Designing a nanobody against a Bifidobacterium transcriptional regulator

The target was a transcriptional regulator from Bifidobacterium crudilactis, possibly just one domain of the protein. Its binding site combined several strands with neighbouring loops and offered aromatic, aliphatic and charged side chains.

Target sequence: MTSSEDYVTYVMDQARGPWALRQRKMFGDFMVYVNDRPILLLCDDQTFVKIVPQLDGLMKDAACAAPYAGAKKHYILDVDDAEHVRRVLSVLEPITPLPKARKRRT

The binder was a 124-residue nanobody, numbered here sequentially rather than by an antibody scheme.

Starting nanobody: QVQLVESGGSLVQPGGSLRLSCAASGRTSSIYVIGWFRQAPGKEREFVAAILWSGGSTNYADSAKGRFTLSRDNTKNTVYLQMNSLKPDDTAVYYCAAVGPEDYYDFYGNKGYWGQGTQVTVSS

All structures and binding effects described here were computational predictions, with no experiments behind them.

In the starting model, binder residues from all three CDR loops gathered around target F27. From CDR3, binder Y104 and Y108 lay along the target's R24 to D29 stretch, P101 met the Y68 to G70 loop, and Y105 lay against strand residues including M31 and L41. Each round altered the current lead, meaning the best design so far, and was judged against it. Swaps always refer to the binder.

Round 1. S57G and Y104F together brought a large predicted loss, and no reliable bound arrangement emerged. Binder S57, in CDR2, had touched target F27 and hydrogen-bonded to its backbone. Binder Y104 had rested against target M26, F27, D29 and Y68, with hydrogen bonds to D29 and the F27 backbone. Both swaps removed a hydroxyl, so this round alone could not apportion the damage. The starting design remained the current lead.

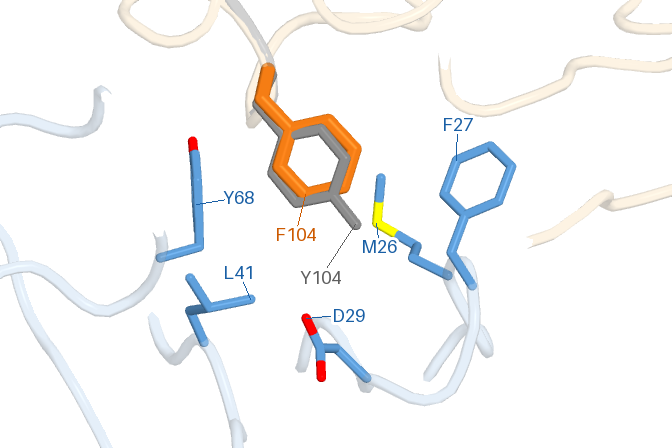
The Y104F swap near target M26, F27, D29 and Y68, with the old side chain in gray, the new one in orange and target residues in blue. Here and below, any dashes link polar atoms that lie close in one sampled model; the discussion ignores those that don't recur across predictions.

Round 2. With P101G, computed binding went down sharply, and the swap was dropped. Binder P101 had lain against target G70 while its backbone hydrogen-bonded to target Y68; the variant had no dependable pose. Proline restricts the backbone and glycine frees it, so CDR3 may have lost a shape it needed.

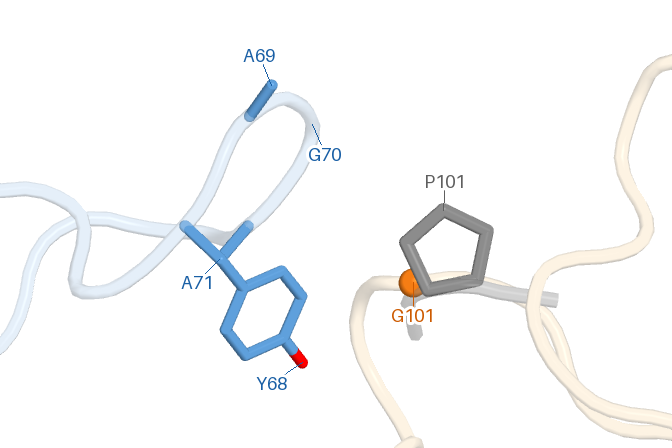
The P101G swap beside target Y68, A69, G70 and A71.

Round 3. S57G alone left computed binding about level and was not adopted. The glycine only grazed target F27, and the serine's hydrogen bond was gone. That bond thus seemed dispensable, which pointed to Y104F, and its missing hydroxyl, as the likelier cause of the loss in round 1.

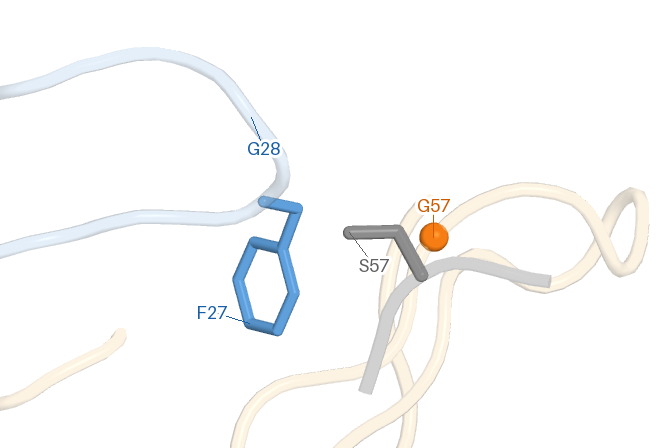
The S57G swap next to target F27 and G28.

Round 4. Y105L produced a large predicted loss and was discarded. Binder Y105 had spread across target M31, P38, L41 and K50 and hydrogen-bonded to H74. With leucine, the complex could not be modelled with confidence. A shorter, branched side chain with no polar group probably could neither cover this patch nor satisfy its polar edge.

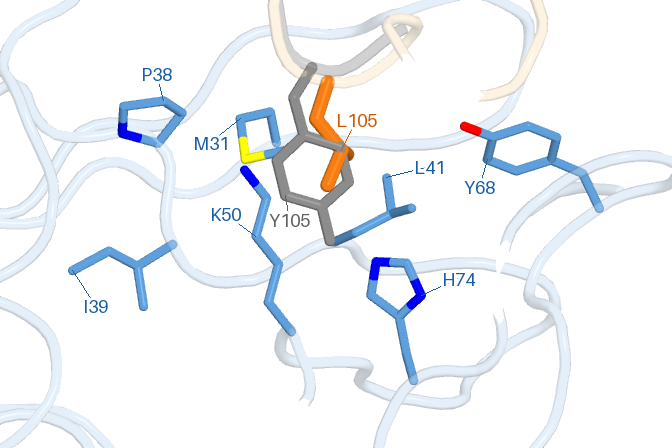
The Y105L swap among target M31, P38, L41, K50 and H74.

Round 5. Y32L with N110Y gave a predicted gain, and the pair became part of the current lead. In CDR1, binder L32 leaned on target Y68 as the tyrosine had. In CDR3, N110 had touched target K100 and R102 and shared a backbone hydrogen bond with K100, whereas Y110 just brushed target A101. Binder N59 lost its bond to the target M26 backbone, and framework R45 lost contact with target R102. Parting those two positive charges may have helped, but neither swap could be credited individually.

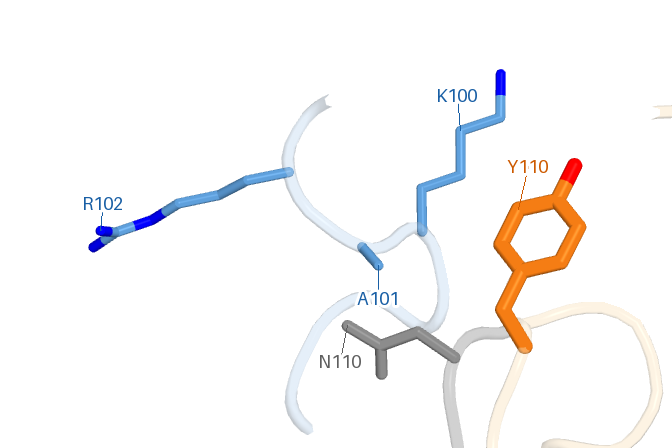
The N110Y swap near target K100, A101 and R102.

Round 6. Computed binding went down with V33I, so valine stayed. Both side chains at this CDR1 position touched target F27, and the contacts did not explain the difference. Isoleucine's extra carbon may have crowded the space around the ring.

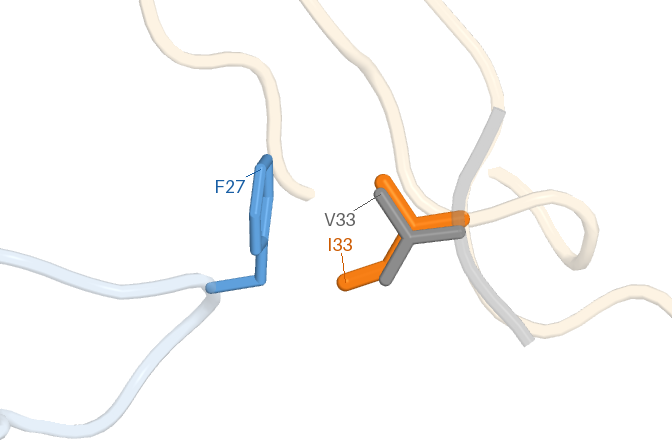
The V33I swap beside target F27.

Round 7. Y108K led to a large predicted loss and was set aside. Binder Y108 had rested on target R24 and M26, while the lysine variant found no convincing placement. Tyrosine offers a flat face to arginine and methionine side chains. Lysine probably gave up that fit, besides bringing a positive charge toward target R24.

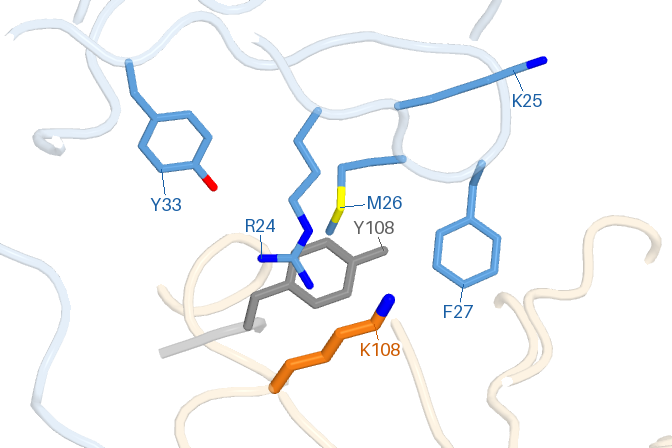
The Y108K swap near target R24, K25 and M26.

Round 8. P101A registered a predicted loss, and proline was retained. The alanine preserved both the backbone hydrogen bond to target Y68 and the contact with target G70, and binder Y110 even picked up target K100, so the contacts did not account for the decline. Alanine is more flexible than proline but less so than glycine, and its milder loss fitted the idea that stiffness mattered here.

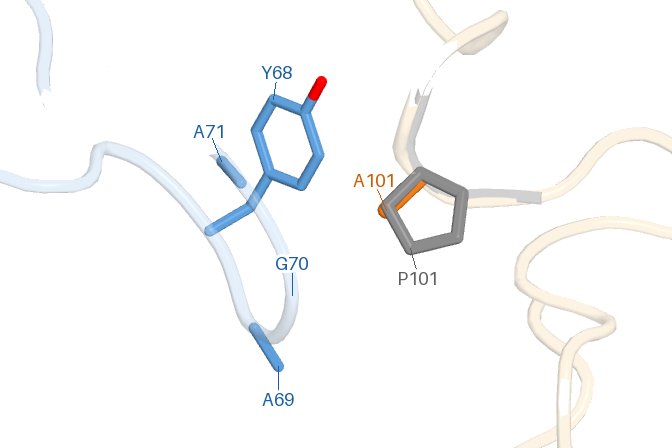
The P101A swap against the target loop from Y68 to A71.

Round 9. Combining A50G and Y104K sent computed binding far down, and neither was kept. No trustworthy pose remained. Binder A50, in CDR2, had touched target F27, and glycine removed its methyl group. Lysine at 104 replaced the ring and hydroxyl that had engaged target M26, F27, D29 and Y68. Either change could have disturbed the fit around F27.

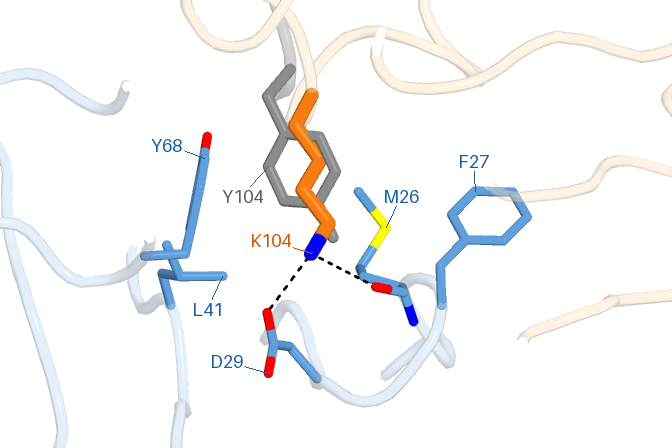
The Y104K swap amid target M26, F27, D29 and Y68.

Round 10. Y105F plus Y110F resulted in a large predicted loss, leaving the current lead unchanged. Binder F105 still touched target M31 and L41, but traded P38, K50 and the H74 hydrogen bond for M26, D29, F30 and Y68. Binder F110 settled against target R102. Elsewhere, binder V33 and F107 gained target M26, while F107 lost target F27, Y104 lost its bond to the F27 backbone, and S57 lost one to the G28 backbone. The missing hydroxyl at 105 may have let the ring wander and unsettle its neighbours, though the paired swap left this unproven.

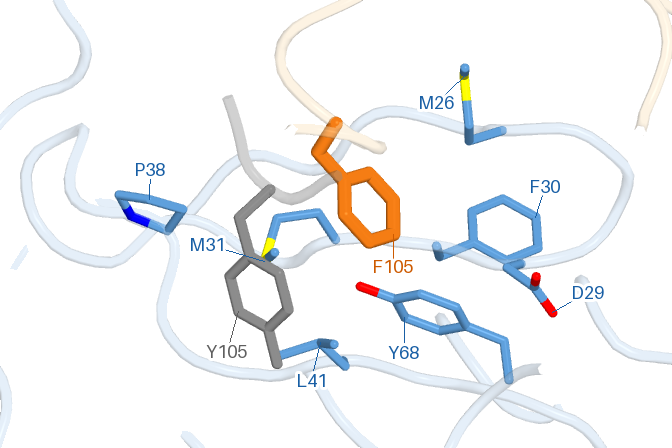
The Y105F swap near target M26, D29, F30, M31, L41 and Y68.

Round 11. L52R raised computed binding and was carried into the current lead. Leucine at this CDR2 position had simply touched target F27. Arginine kept that contact, hydrogen-bonded to the F27 backbone and formed a salt bridge with target D29. Binder F47 also reached target F27 and N59 reached target K25, although S57 gave up its bond to the G28 backbone. Arginine's long stem and charged tip seemed well matched to an aromatic ring with an acid close by.

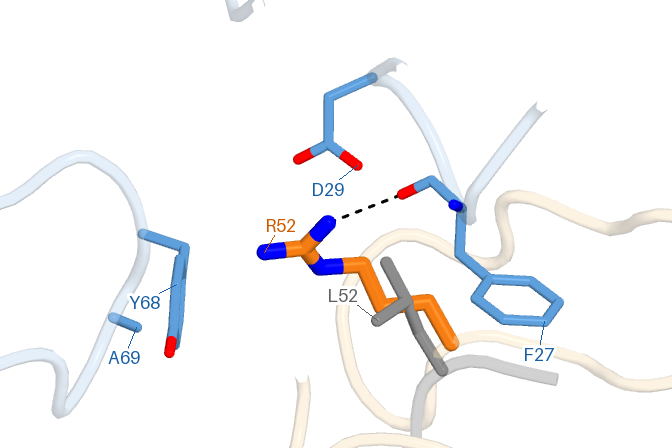
The L52R swap beside target F27 and D29.

Round 12. Y108Q caused a steep fall in computed binding and was rejected. In the current lead, binder Y108 lay against target R24, M26 and F27 and hydrogen-bonded to the K25 backbone. Glutamine is neutral and can form hydrogen bonds, yet it yielded no reliable pose. Charge repulsion alone was therefore an unlikely explanation for round 7, and the ring itself appeared important.

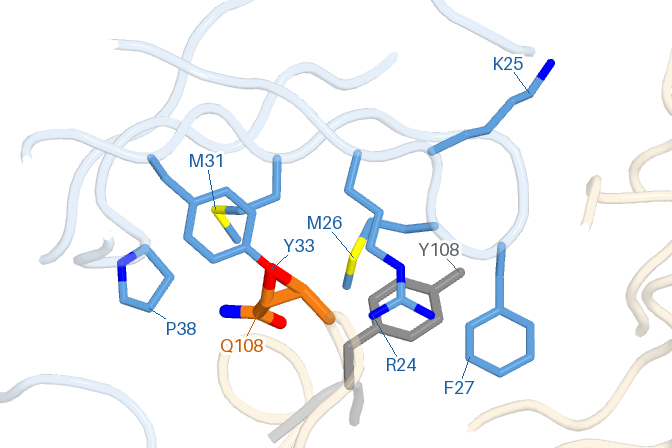
The Y108Q swap near target R24, K25, M26 and F27.

Round 13. Y104K, now on its own, gave a large predicted loss and was not kept. The model no longer placed the nanobody with any certainty. Lysine might in principle have paired with target D29, but that evidently could not replace tyrosine's contacts with target M26, F27 and Y68 and its hydrogen bonding. This swap was probably enough to explain round 9, leaving the effect of A50G unknown.

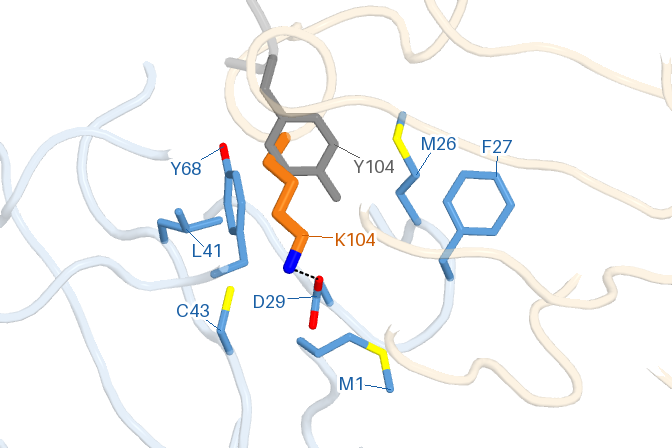
The Y104K swap facing target M26, F27, D29 and Y68.

Round 14. T58L and F107L together made little difference to computed binding, and the current lead stood. Binder T58 had skimmed target K25 and F27, whereas L58 made no consistent contact. Binder L107 touched target M26 as well as the F27 that phenylalanine had met. The nanobody shifted, bringing framework F37 onto target M26 and F27 and framework F47 onto G28, while R52 lost its hold on F27 and D29. The new contacts may have roughly offset those surrendered.

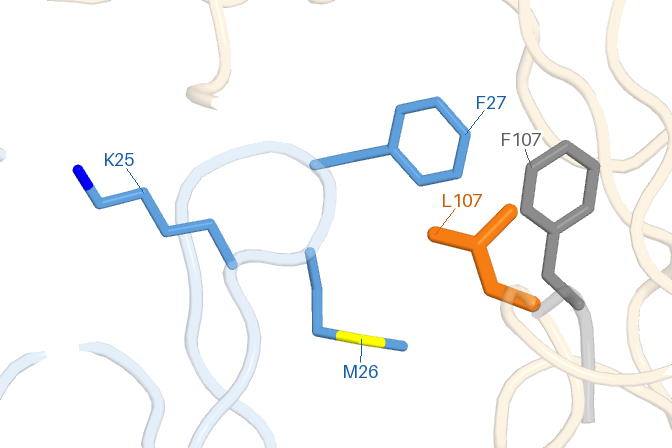
The F107L swap near target K25, M26 and F27.

Round 15. Y110N, a return to the starting residue, was predicted to be about neutral, so tyrosine stayed. In the current lead, binder Y110 touched target A101 and hydrogen-bonded to R104; asparagine met target K100 and R102 instead. Either arrangement seemed acceptable. This suggested that Y32L had mattered more in round 5, although it was never tested alone and the lead had since acquired R52.

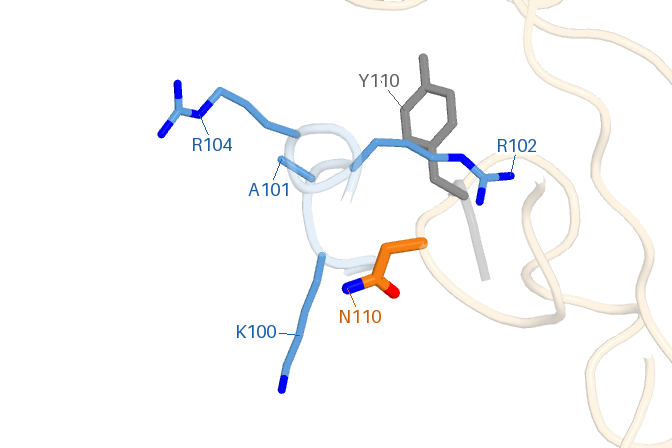
The Y110N swap alongside target K100, A101, R102 and R104.

Round 16. With Y108G came a large predicted loss, and tyrosine was again retained. Glycine left no side chain to meet target R24, M26 and F27 or bond to the K25 backbone, and no credible complex formed. Together with the lysine and glutamine results, this implied a need for a broad aromatic surface.

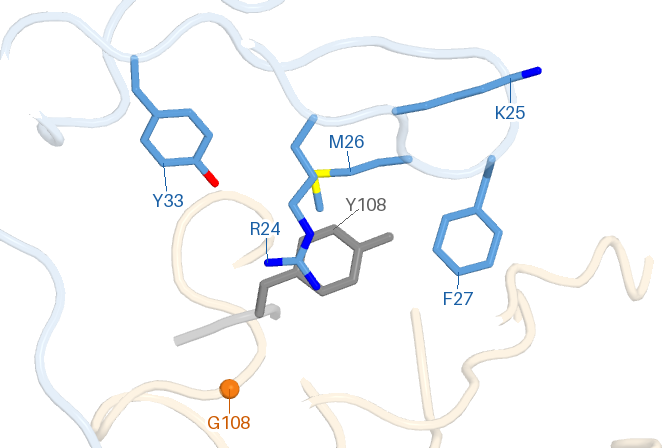
The Y108G swap by target R24, K25, M26 and F27.

Round 17. Computed binding went up with Y105W, which entered the current lead. Tryptophan kept the tyrosine's contacts with target M31, P38, L41 and K50 and extended to I39, V49 and Y68. It lay against target H74 and hydrogen-bonded to Y68, where tyrosine had bonded to H74. The larger ring system probably filled the patch more completely while still offering a hydrogen-bond donor, which leucine and phenylalanine lacked.

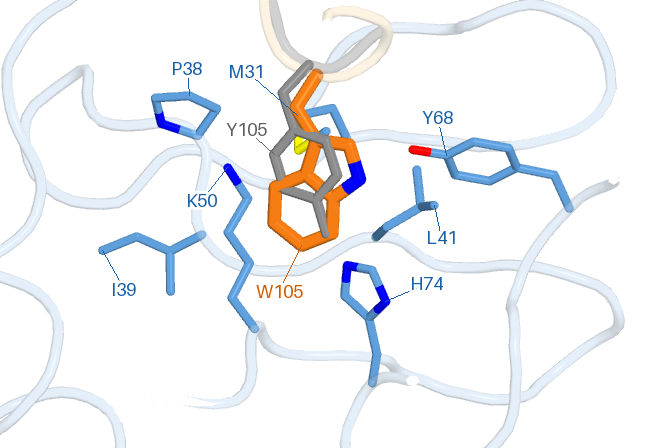
The Y105W swap among target M31, P38, I39, L41, K50, Y68 and H74.

The design from round 17 was the best overall. It carried Y32L, L52R, Y105W and N110Y, had a confidently modelled interface, and showed a large predicted gain over the start.

Final nanobody: QVQLVESGGSLVQPGGSLRLSCAASGRTSSILVIGWFRQAPGKEREFVAAIRWSGGSTNYADSAKGRFTLSRDNTKNTVYLQMNSLKPDDTAVYYCAAVGPEDYWDFYGYKGYWGQGTQVTVSS

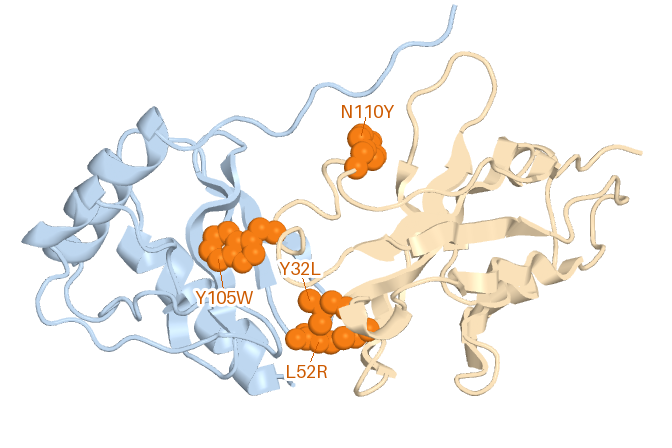
The final complex, with the target in pale blue, the binder in pale orange and side chains that differ from the start as orange spheres.

The predictions favored a binder that enclosed target F27 and filled the patch around target M31, P38 and L41. Binder V33, F47, A50, R52, S57, N59, Y104, F107 and Y108 surrounded F27. Among these, position 104 did best with tyrosine, whose ring and hydroxyl suited target F27 and D29, and position 108 with tyrosine lying across target R24 and M26. Arginine was preferred to leucine at 52, where it reached target D29. On the neighbouring patch, binder position 105 favored a large aromatic with a hydrogen-bond donor, tryptophan above tyrosine. Proline was preferred at binder 101, against the target Y68 to G70 loop, and leucine served at binder 32 beside Y68.

Binder positions 57 and 110 appeared tolerant of the swaps tried, as did 58 and 107 when changed together, at the price of a shifted pose. The predictions argued against replacing the rings at 104, 105 or 108 with the non-aromatic residues tested, loosening the backbone at 101, or enlarging V33 to isoleucine. Less directly, they also warned against removing the polar group from the ring at 104 or 105.